# Nanobody variants against C. elegans profilin-1

An arginine sits on a loop of profilin-1 (pfn-1), an actin-binding protein from Caenorhabditis elegans, within a site that mixes hydrophobic and charged side chains. The binder here is a nanobody (VHH) directed at that site. All structures and binding effects below are computed, and none has been measured.

Target sequence: MSGWNAYIDTMTAAAPSIKRCAIVGAADGSVWARTEADNVFKASEEELKTFVALFNDVTQVPAKGADIEGVHYVVPRTEESLIFGKKENTGFFAVKTKSAVLIAVYEGPNEVAAQVRKAVESMQTYLNNAGY

Starting nanobody: EVQLVESGGGLVQPGGSLTLSCAASGFTFDDYALAWYRQAPGKKRELVAGISSGGDTVYMDSVKGRFTISRDNAKNSVYLQMNSLRAEDTAVYYCAAPKPEGYGFDYWGQGTLVTVSS

Predicted structure:
């Protein structure tokens, strides 16, 4: 777990607007690492299992939106390995690697969203190149 | 060319109602979520309501129960029914759509002004 916690720290440092994030197994939503303490990522095991399964067919996600931490988001569009959602002044970006899904929940305007996206996509590329 | 044209803004008394409309063209309307944003004087733009391509909705907390977003895919239009209007609802309201290559609601209309005052 300590190695996976370093990736959480890397993402939150690269985009300080990330309020909570997690790395979860792509097959079953099991938590490999997450933000802890004051900013605990609170998604349930059942919710995460449902969430990672969205990557099995991302084309259906914009029709229904997505739920994370009990919050429903509108999903404007998707890409093969990317789901992102909006609600009020908050949002999320989720990207899939070979073995994992990276989830970052943030607050702020669209300018902040670009920083969050860059942070999670950089980690996606790194993990994929490392075989994960 | 993507175009989003808002209409229906105006002056209304507190407690009144307005319906905003947005006509969209230049993209495959049925495939995307759509949103209404607003920007009050001295404030940042905020998401008021969103509607998925399948009709699921989200609302900012202060408008929930008063505003209703809807869409008519046959007319390439999105609507915002605003009831029980309050002074704090005064803003320019924008219709928004995602770019196919973007990571948010990246296309915007010119906006329509809603003023709520006695």
């Amino acid at each position: 777990m300590s190695g996976w916690n370093a990736y959480i720290d890397t993402m939150t440092a690269a985009a300080p607007s990330i309020k909570r994030c997690a790395i979860v197994g792509a097959a079953d939503g099991s938590v490999w690492a997450r933000t802890e303490a004051d900013n605990v990522f609170k998604a349930s095991e059942e919710e995460l299992k449902t969430f990672v399964a969205l990557f099995n067919d991302v084309t259906q996600v914009p029709a229904k939106g997505a739920d994370i931490e009990g919050v429903h988001y509108v999903v404007p569009r998707t890409e093969e390995s990317l789901i992102f959602g909006k609600k009020e002044n908050t949002g999320f970006f989720a990207v899939k690697t070979k073995s994992a899904v990276l989830i970052a929940v943030y607050e702020g305007p669209n300018e902040v969203a670009a920083q969050v996206r860059k942070a999670v996509e950089s980690m996606q590329t790194y993990l994929n190149n490392a075989g994960y | 060319e993507v175009q989003l044209v808002e209409s229906g803004g105006g002056l209304v008394q507190p407690g009144g109602s307005l319906t905003l409309s947005c006509a969209a063209s230049g993209f495959t309307f049925d495939d995307y979520a759509l949103a209404w944003y607003r920007q009050a004087p001295g404030k940042k733009r905020e998401l008021v309501a969103g509607i998925s391509s399948g009709g699921d909705t989200v609302y900012m907390d202060s408008v929930k129960g008063r505003f209703t977003i809807s869409r008519d895919n046959a007319k390439n239009s999105v609507y915002l029914q605003m009831n029980s209007l309050r002074a704090e609802d005064t803003a320019v309201y924008y219709c928004a759509a995602p770019k196919p290559e973007g990571y948010g609601f990246d296309y915007w209309g010119q906006g329509t002004l809603v003023t709520v005052s006695s």

Residues are numbered sequentially along each chain, not by an antibody scheme. In the starting nanobody, which is the first working design, the CDR3 backbone hydrogen-bonds to target R77 and CDR2 meets the backbone of target P62 and A63. Framework residue L47 rests against target K86, K87 and E88.

## 1. K99R + G102D

K99R + G102D greatly reduces predicted binding. Both original CDR3 residues hydrogen-bond to target R77 through their backbones, and the variant cannot be placed reliably. Losing the flexible glycine may distort the loop, although this pair alone cannot separate the two effects.

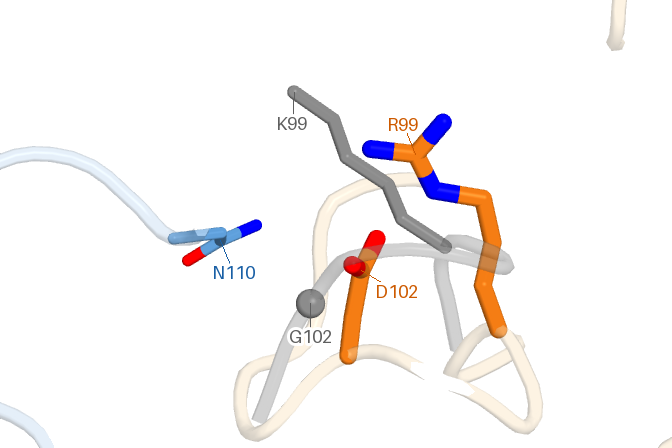
K99R + G102D with the old binder laid onto the new pose, showing old side chains in gray, new ones in orange and target N110 in blue. These views use one predicted model apiece and draw its polar contacts as dashes; the description keeps to bonds found in a majority of the models.

## 2. K99S + Y103W

K99S + Y103W gives a far poorer predicted binder. Binder K99 bonds to target R77 by its backbone, while binder Y103 lies against target L82, F84, F93 and R117. No dependable pose emerges after the change, possibly because tryptophan is too bulky for that patch.

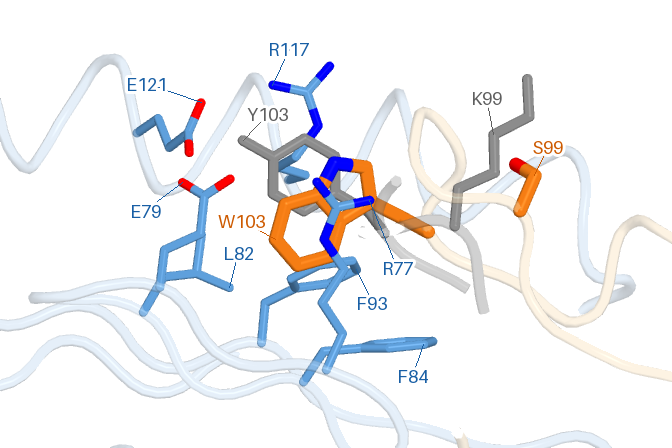
K99S + Y103W, with target residues including R77, L82, F84, F93 and R117.

## 3. S53Y + K99S

With S53Y + K99S, predicted binding is slightly improved, and this becomes the working design. In CDR2, tyrosine gives up the hydrogen bonds that S53 makes to target P62 and A63 and only grazes them. Binder S99 keeps the backbone bond to target R77, so that bond does not need lysine. These contacts do not explain the gain.

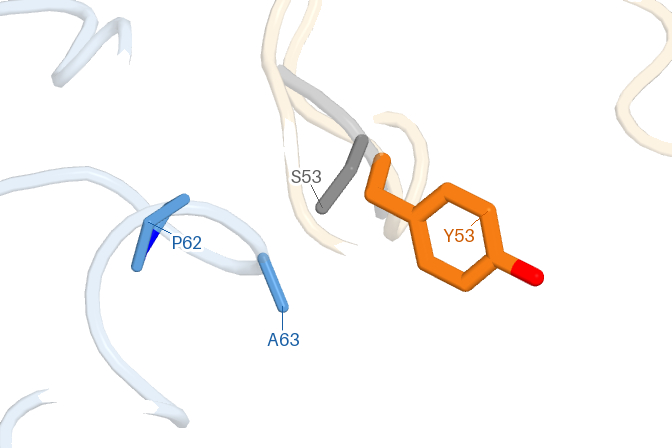
S53Y beside target P62 and A63.

## 4. A33G + Y53S

A33G + Y53S is less likely to bind, by the model. In the working design, A33 of CDR1 sits against target P76 and shares a backbone hydrogen bond with it, whereas binder Y53 makes little contact. The variant's pose is uncertain. Glycine removes a methyl group and loosens the backbone, which may unsettle the contact with the proline.

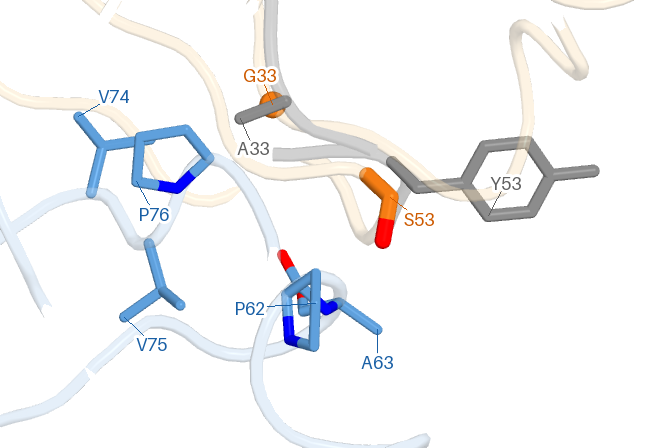
A33G + Y53S, with target P62, A63, V74, V75 and P76.

## 5. Y53S + S99R

Predicted affinity is lower with Y53S + S99R. Binder S53 regains hydrogen bonds to target P62 and A63, and R99 keeps its backbone bond to target R77. However, binder Y32 and P98 come away from R77, and binder A33 loses its bond to target P76. Arginine may shift the neighbouring loops in this background.

This variant differs from variant 1 only in retaining G102 and does have a defined pose, which points to G102D as the earlier disruption.

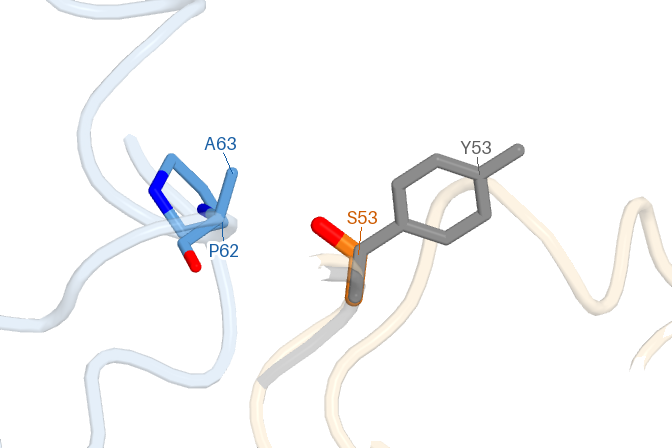
Y53S next to target P62 and A63.

## 6. S52G + Y53S

S52G + Y53S is a far better predicted binder, and both mutations are carried forward. Binder S52 touches target A63 and hydrogen-bonds to its backbone, whereas G52 only brushes target P62 and V74. The restored S53 bonds to the backbones of target P62 and A63.

Y53S also appears in two poorer variants, so glycine is a plausible contributor, perhaps letting CDR2 settle more comfortably against the target. It is not tested alone.

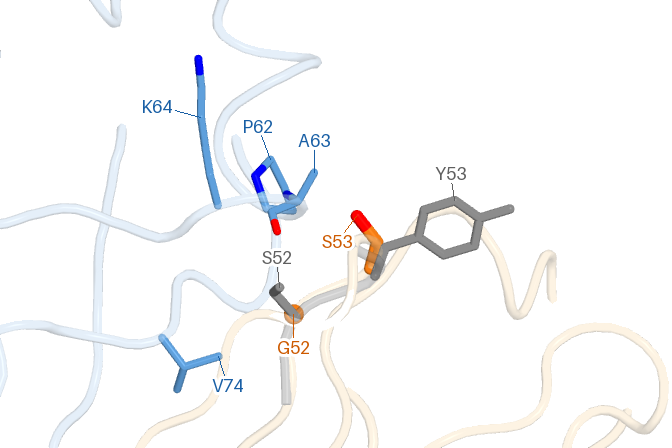
S52G + Y53S, with target P62, A63, K64 and V74.

## 7. A33F + G54I + Y59T + S99Y + Y103N

A33F + G54I + Y59T + S99Y + Y103N is far inferior by the computed score. Bulky side chains replace binder A33, G54 and S99, whose backbones bond to target P76, A63 and R77, respectively. Position 103 loses the ring that lies on target F93, A113, A114 and R117, while binder Y59 has only a marginal contact with target K87 to lose. The variant has no reliable pose. Crowding is plausible, but no single mutation can be blamed.

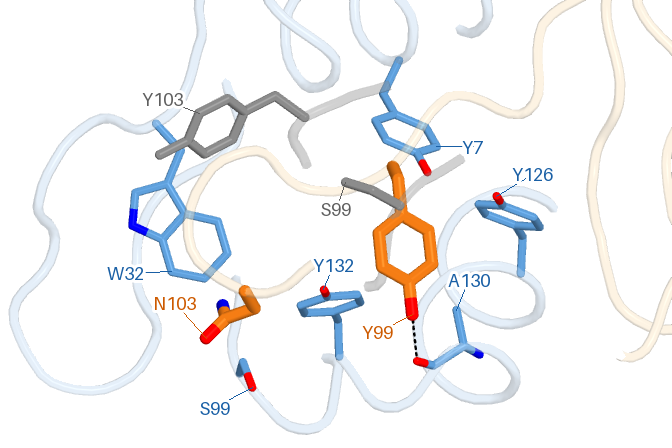
S99Y + Y103N with the old binder laid onto the new pose, near target residues including Y7, W32, Y126 and Y132.

## 8. L34M + G55D + S99K + P100D + E101S

L34M + G55D + S99K + P100D + E101S has slightly higher predicted affinity, and all five mutations enter the working design. Binder positions 99 and 100 keep their backbone bonds to target R77. Position 101 still skims target R77 and R117, position 55 skims target A63, and position 34 makes no lasting contact.

Nearby, binder S53 gains packing against target P62, and G54 loses its bond to target A63. An aspartate at 100 may suit the nearby target arginine, but no salt bridge appears and the source of the gain is unresolved.

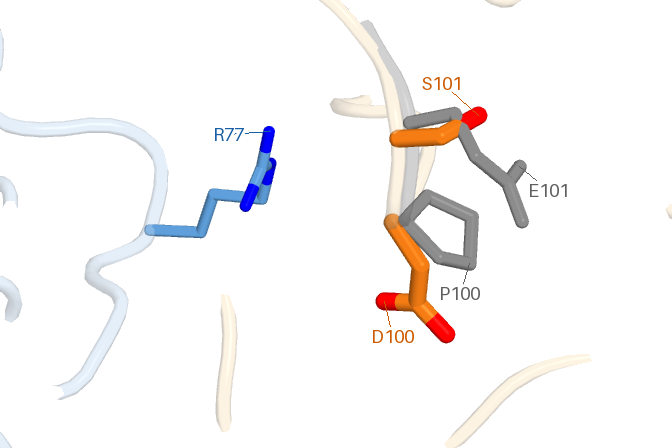
P100D + E101S beside target R77.

## 9. V58F

V58F alone sharply reduces predicted binding. Like valine, phenylalanine at this CDR2 position lies on the target strand at H72, Y73 and V74. Binder S53, G54 and S101 gain hydrogen bonds, but framework L47 loses its packing against target K86, K87 and E88. The larger ring probably props the framework away, a cost that the new bonds do not repay.

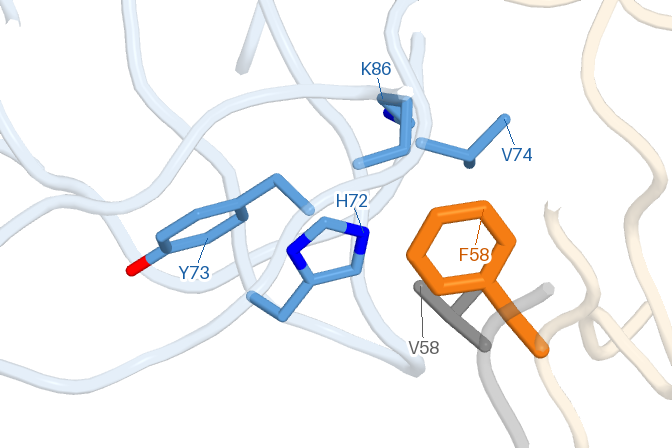
V58F, with target H72, Y73, V74 and K86.

## 10. K99R + S101T + Y103L

K99R + S101T + Y103L leaves predicted binding about unchanged and is not adopted. Binder L103 still meets target A114 and R117, loses A113 and adds a backbone bond to target K86. Binder T101 gains a backbone bond to R117, and R99 keeps its bond to target R77, although G102 loses its own. Gains and losses may cancel, suggesting that a nonaromatic hydrophobic residue can serve at 103.

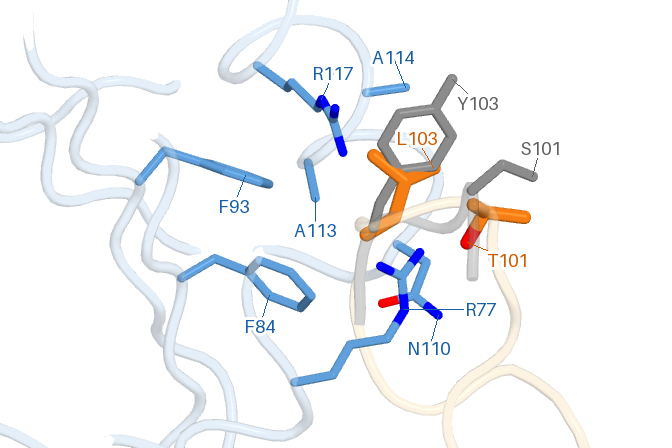
S101T + Y103L, with target residues including R77, F93, A113, A114 and R117.

## 11. K99E

K99E is about as likely to bind as the working design, by the model, and lysine stays. The backbone bond to target R77 survives the charge reversal, while binder Y103 loses contact with target A113. Position 99 appears to act through its main chain, with charge mattering little.

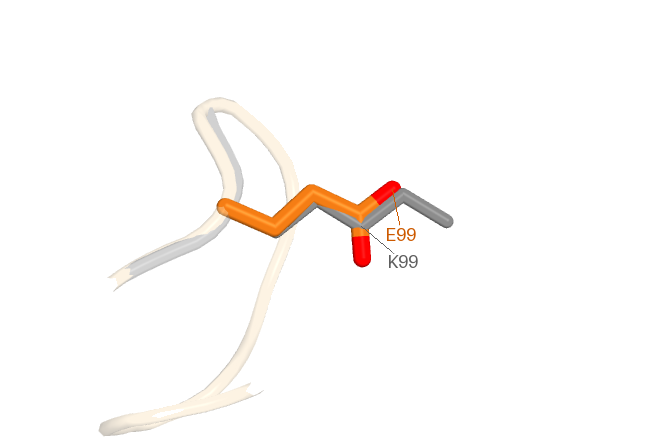
K99E, with no target residue close enough to be drawn.

## 12. D31T + I51V

Predicted binding is improved by D31T + I51V, and the pair joins the working design. Before and after, position 31 in CDR1 only grazes target P62, as position 51 in CDR2 does target V74. Further off, binder S101 gains a backbone bond to target R117, and Y103 gains packing on target N110. The benefit may come indirectly through loop positioning and cannot be assigned to either mutation.

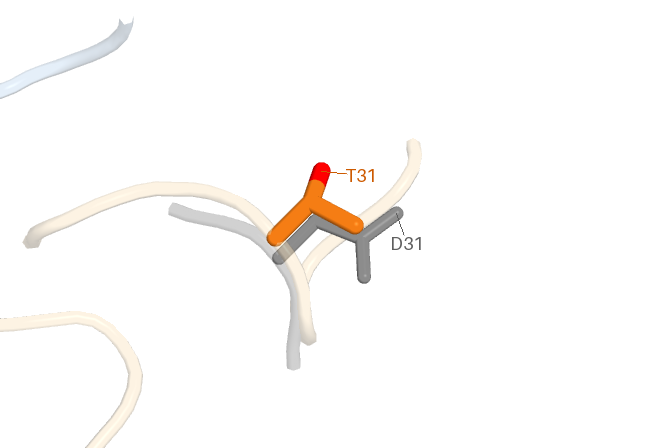
D31T, with no target residue near enough to show.

## 13. D100P + S101E

D100P + S101E, which restores two starting residues, makes a poorer predicted binder. Proline keeps the backbone bond to target R77, but glutamate loses the one to target R117 and only skims R77, E79 and R117. Binder V58 and Y59 lose contacts with target K87, and D61 loses its backbone bond to target E88. New contacts from binder D56 to target A63 and from binder Y103 to target R117 apparently do not compensate.

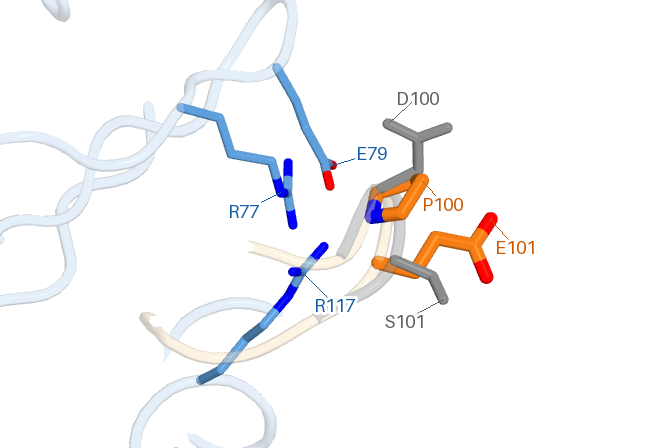
D100P + S101E, with target R77, E79 and R117.

## 14. K99R + S101T

With K99R + S101T, predicted affinity is essentially level, so the working design stands. Both mutations are conservative and preserve the backbone bonds, from 99 to target R77 and from 101 to target R117. Binder Y103 trades contact with target F93 and N110 for R117 at no evident cost.

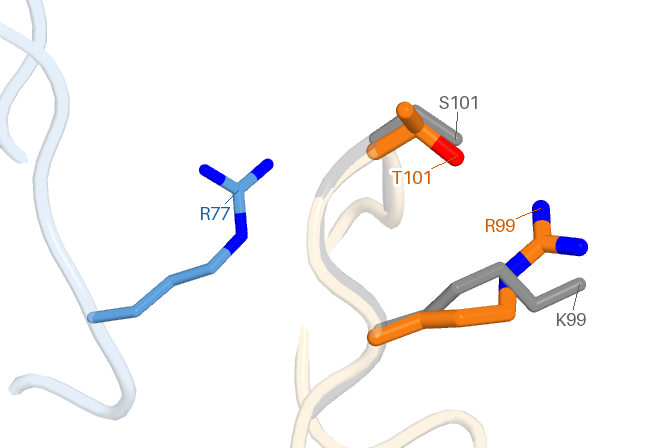
K99R + S101T near target R77.

## 15. D56N + G102D

D56N + G102D is inferior by the computed score. In CDR2, N56 keeps the contact with target K64 and the hydrogen bond to target H72, but no longer packs against that histidine. In CDR3, D102 replaces glycine's backbone bonds to target R77 and R117 with salt bridges, and presses on target E79, L82 and R117.

Binder K99 and S101 lose their backbone bonds to R77 and R117, respectively, although S101 gains one to R77. Repulsion from target E79 and the rearranged backbone bonds may outweigh the salt bridges, and D56N may share the cost.

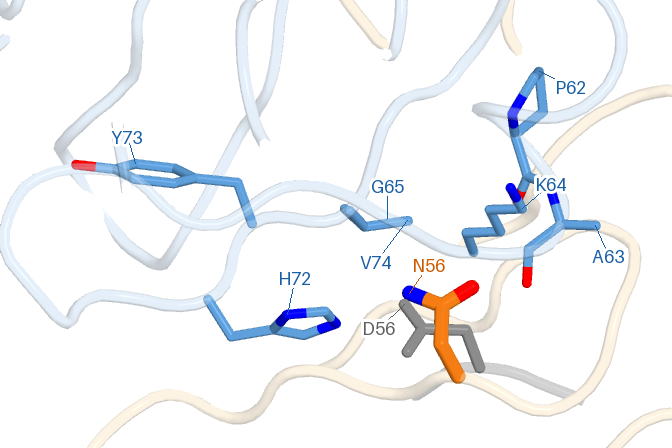
D56N, with target residues including A63, K64, H72 and V74.

## 16. K99T + D100S + S101E

K99T + D100S + S101E slightly reduces predicted binding. Binder T99 and S100 keep their backbone bonds to target R77, but E101 and G102 lack the former bonds to target R117. Binder P98 comes off R77, and Y103 exchanges target N110 for R117. As in variant 13, glutamate at 101 accompanies a lost bond to R117, though neither variant isolates it.

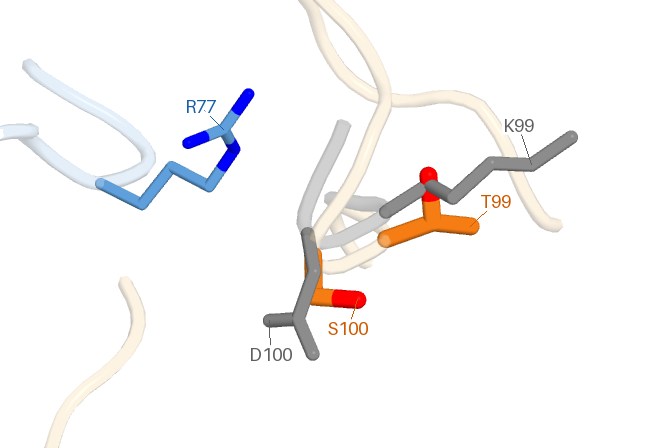
K99T + D100S beside target R77.

## The final design

The best design is variant 12, a far better predicted binder than the start, with a confidently modelled interface. Its net mutations are D31T + L34M + I51V + S52G + G55D + P100D + E101S.

Final sequence: EVQLVESGGGLVQPGGSLTLSCAASGFTFDTYAMAWYRQAPGKKRELVAGVGSGDDTVYMDSVKGRFTISRDNAKNSVYLQMNSLRAEDTAVYYCAAPKDSGYGFDYWGQGTLVTVSS

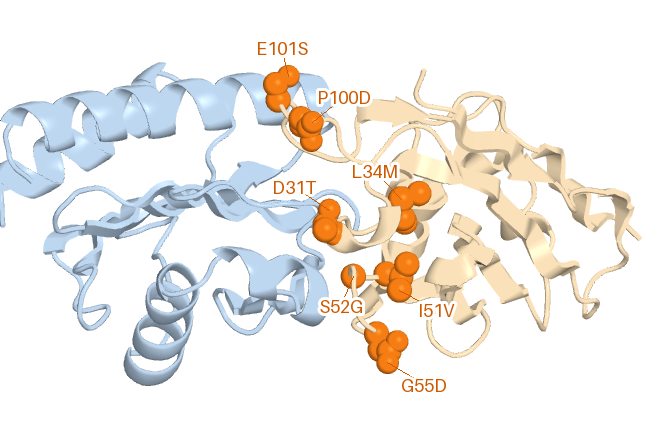
The final complex, with the target in pale blue, the binder in pale orange and side chains that differ from the start as orange spheres.

## What this target wants from a binder

The predictions favor a CDR3 that holds target R77 and R117 through the backbone of binder residues 99 to 102. Position 99 accepts either charge. Aspartate at 100 with serine or threonine at 101 fares well, as does glycine at 102. Binder Y103 covers target F93 and the nearby helix, where leucine also seems tolerated, and binder F105, never varied, lies on target V74, P76 and K86.

Elsewhere the predictions favor small binder side chains: A33 against target P76, G52 with S53 beside target P62 and A63, and V58 on the strand at target H72 to V74. This arrangement appears to let binder L47 reach target K86 to E88.

The clearest thing to avoid is a large ring at 58, followed by aspartate at 102, even where it forms salt bridges. Replacing A33, or placing tryptophan at 103 or glutamate at 101, also looks unfavorable, though that evidence comes only from combined mutations.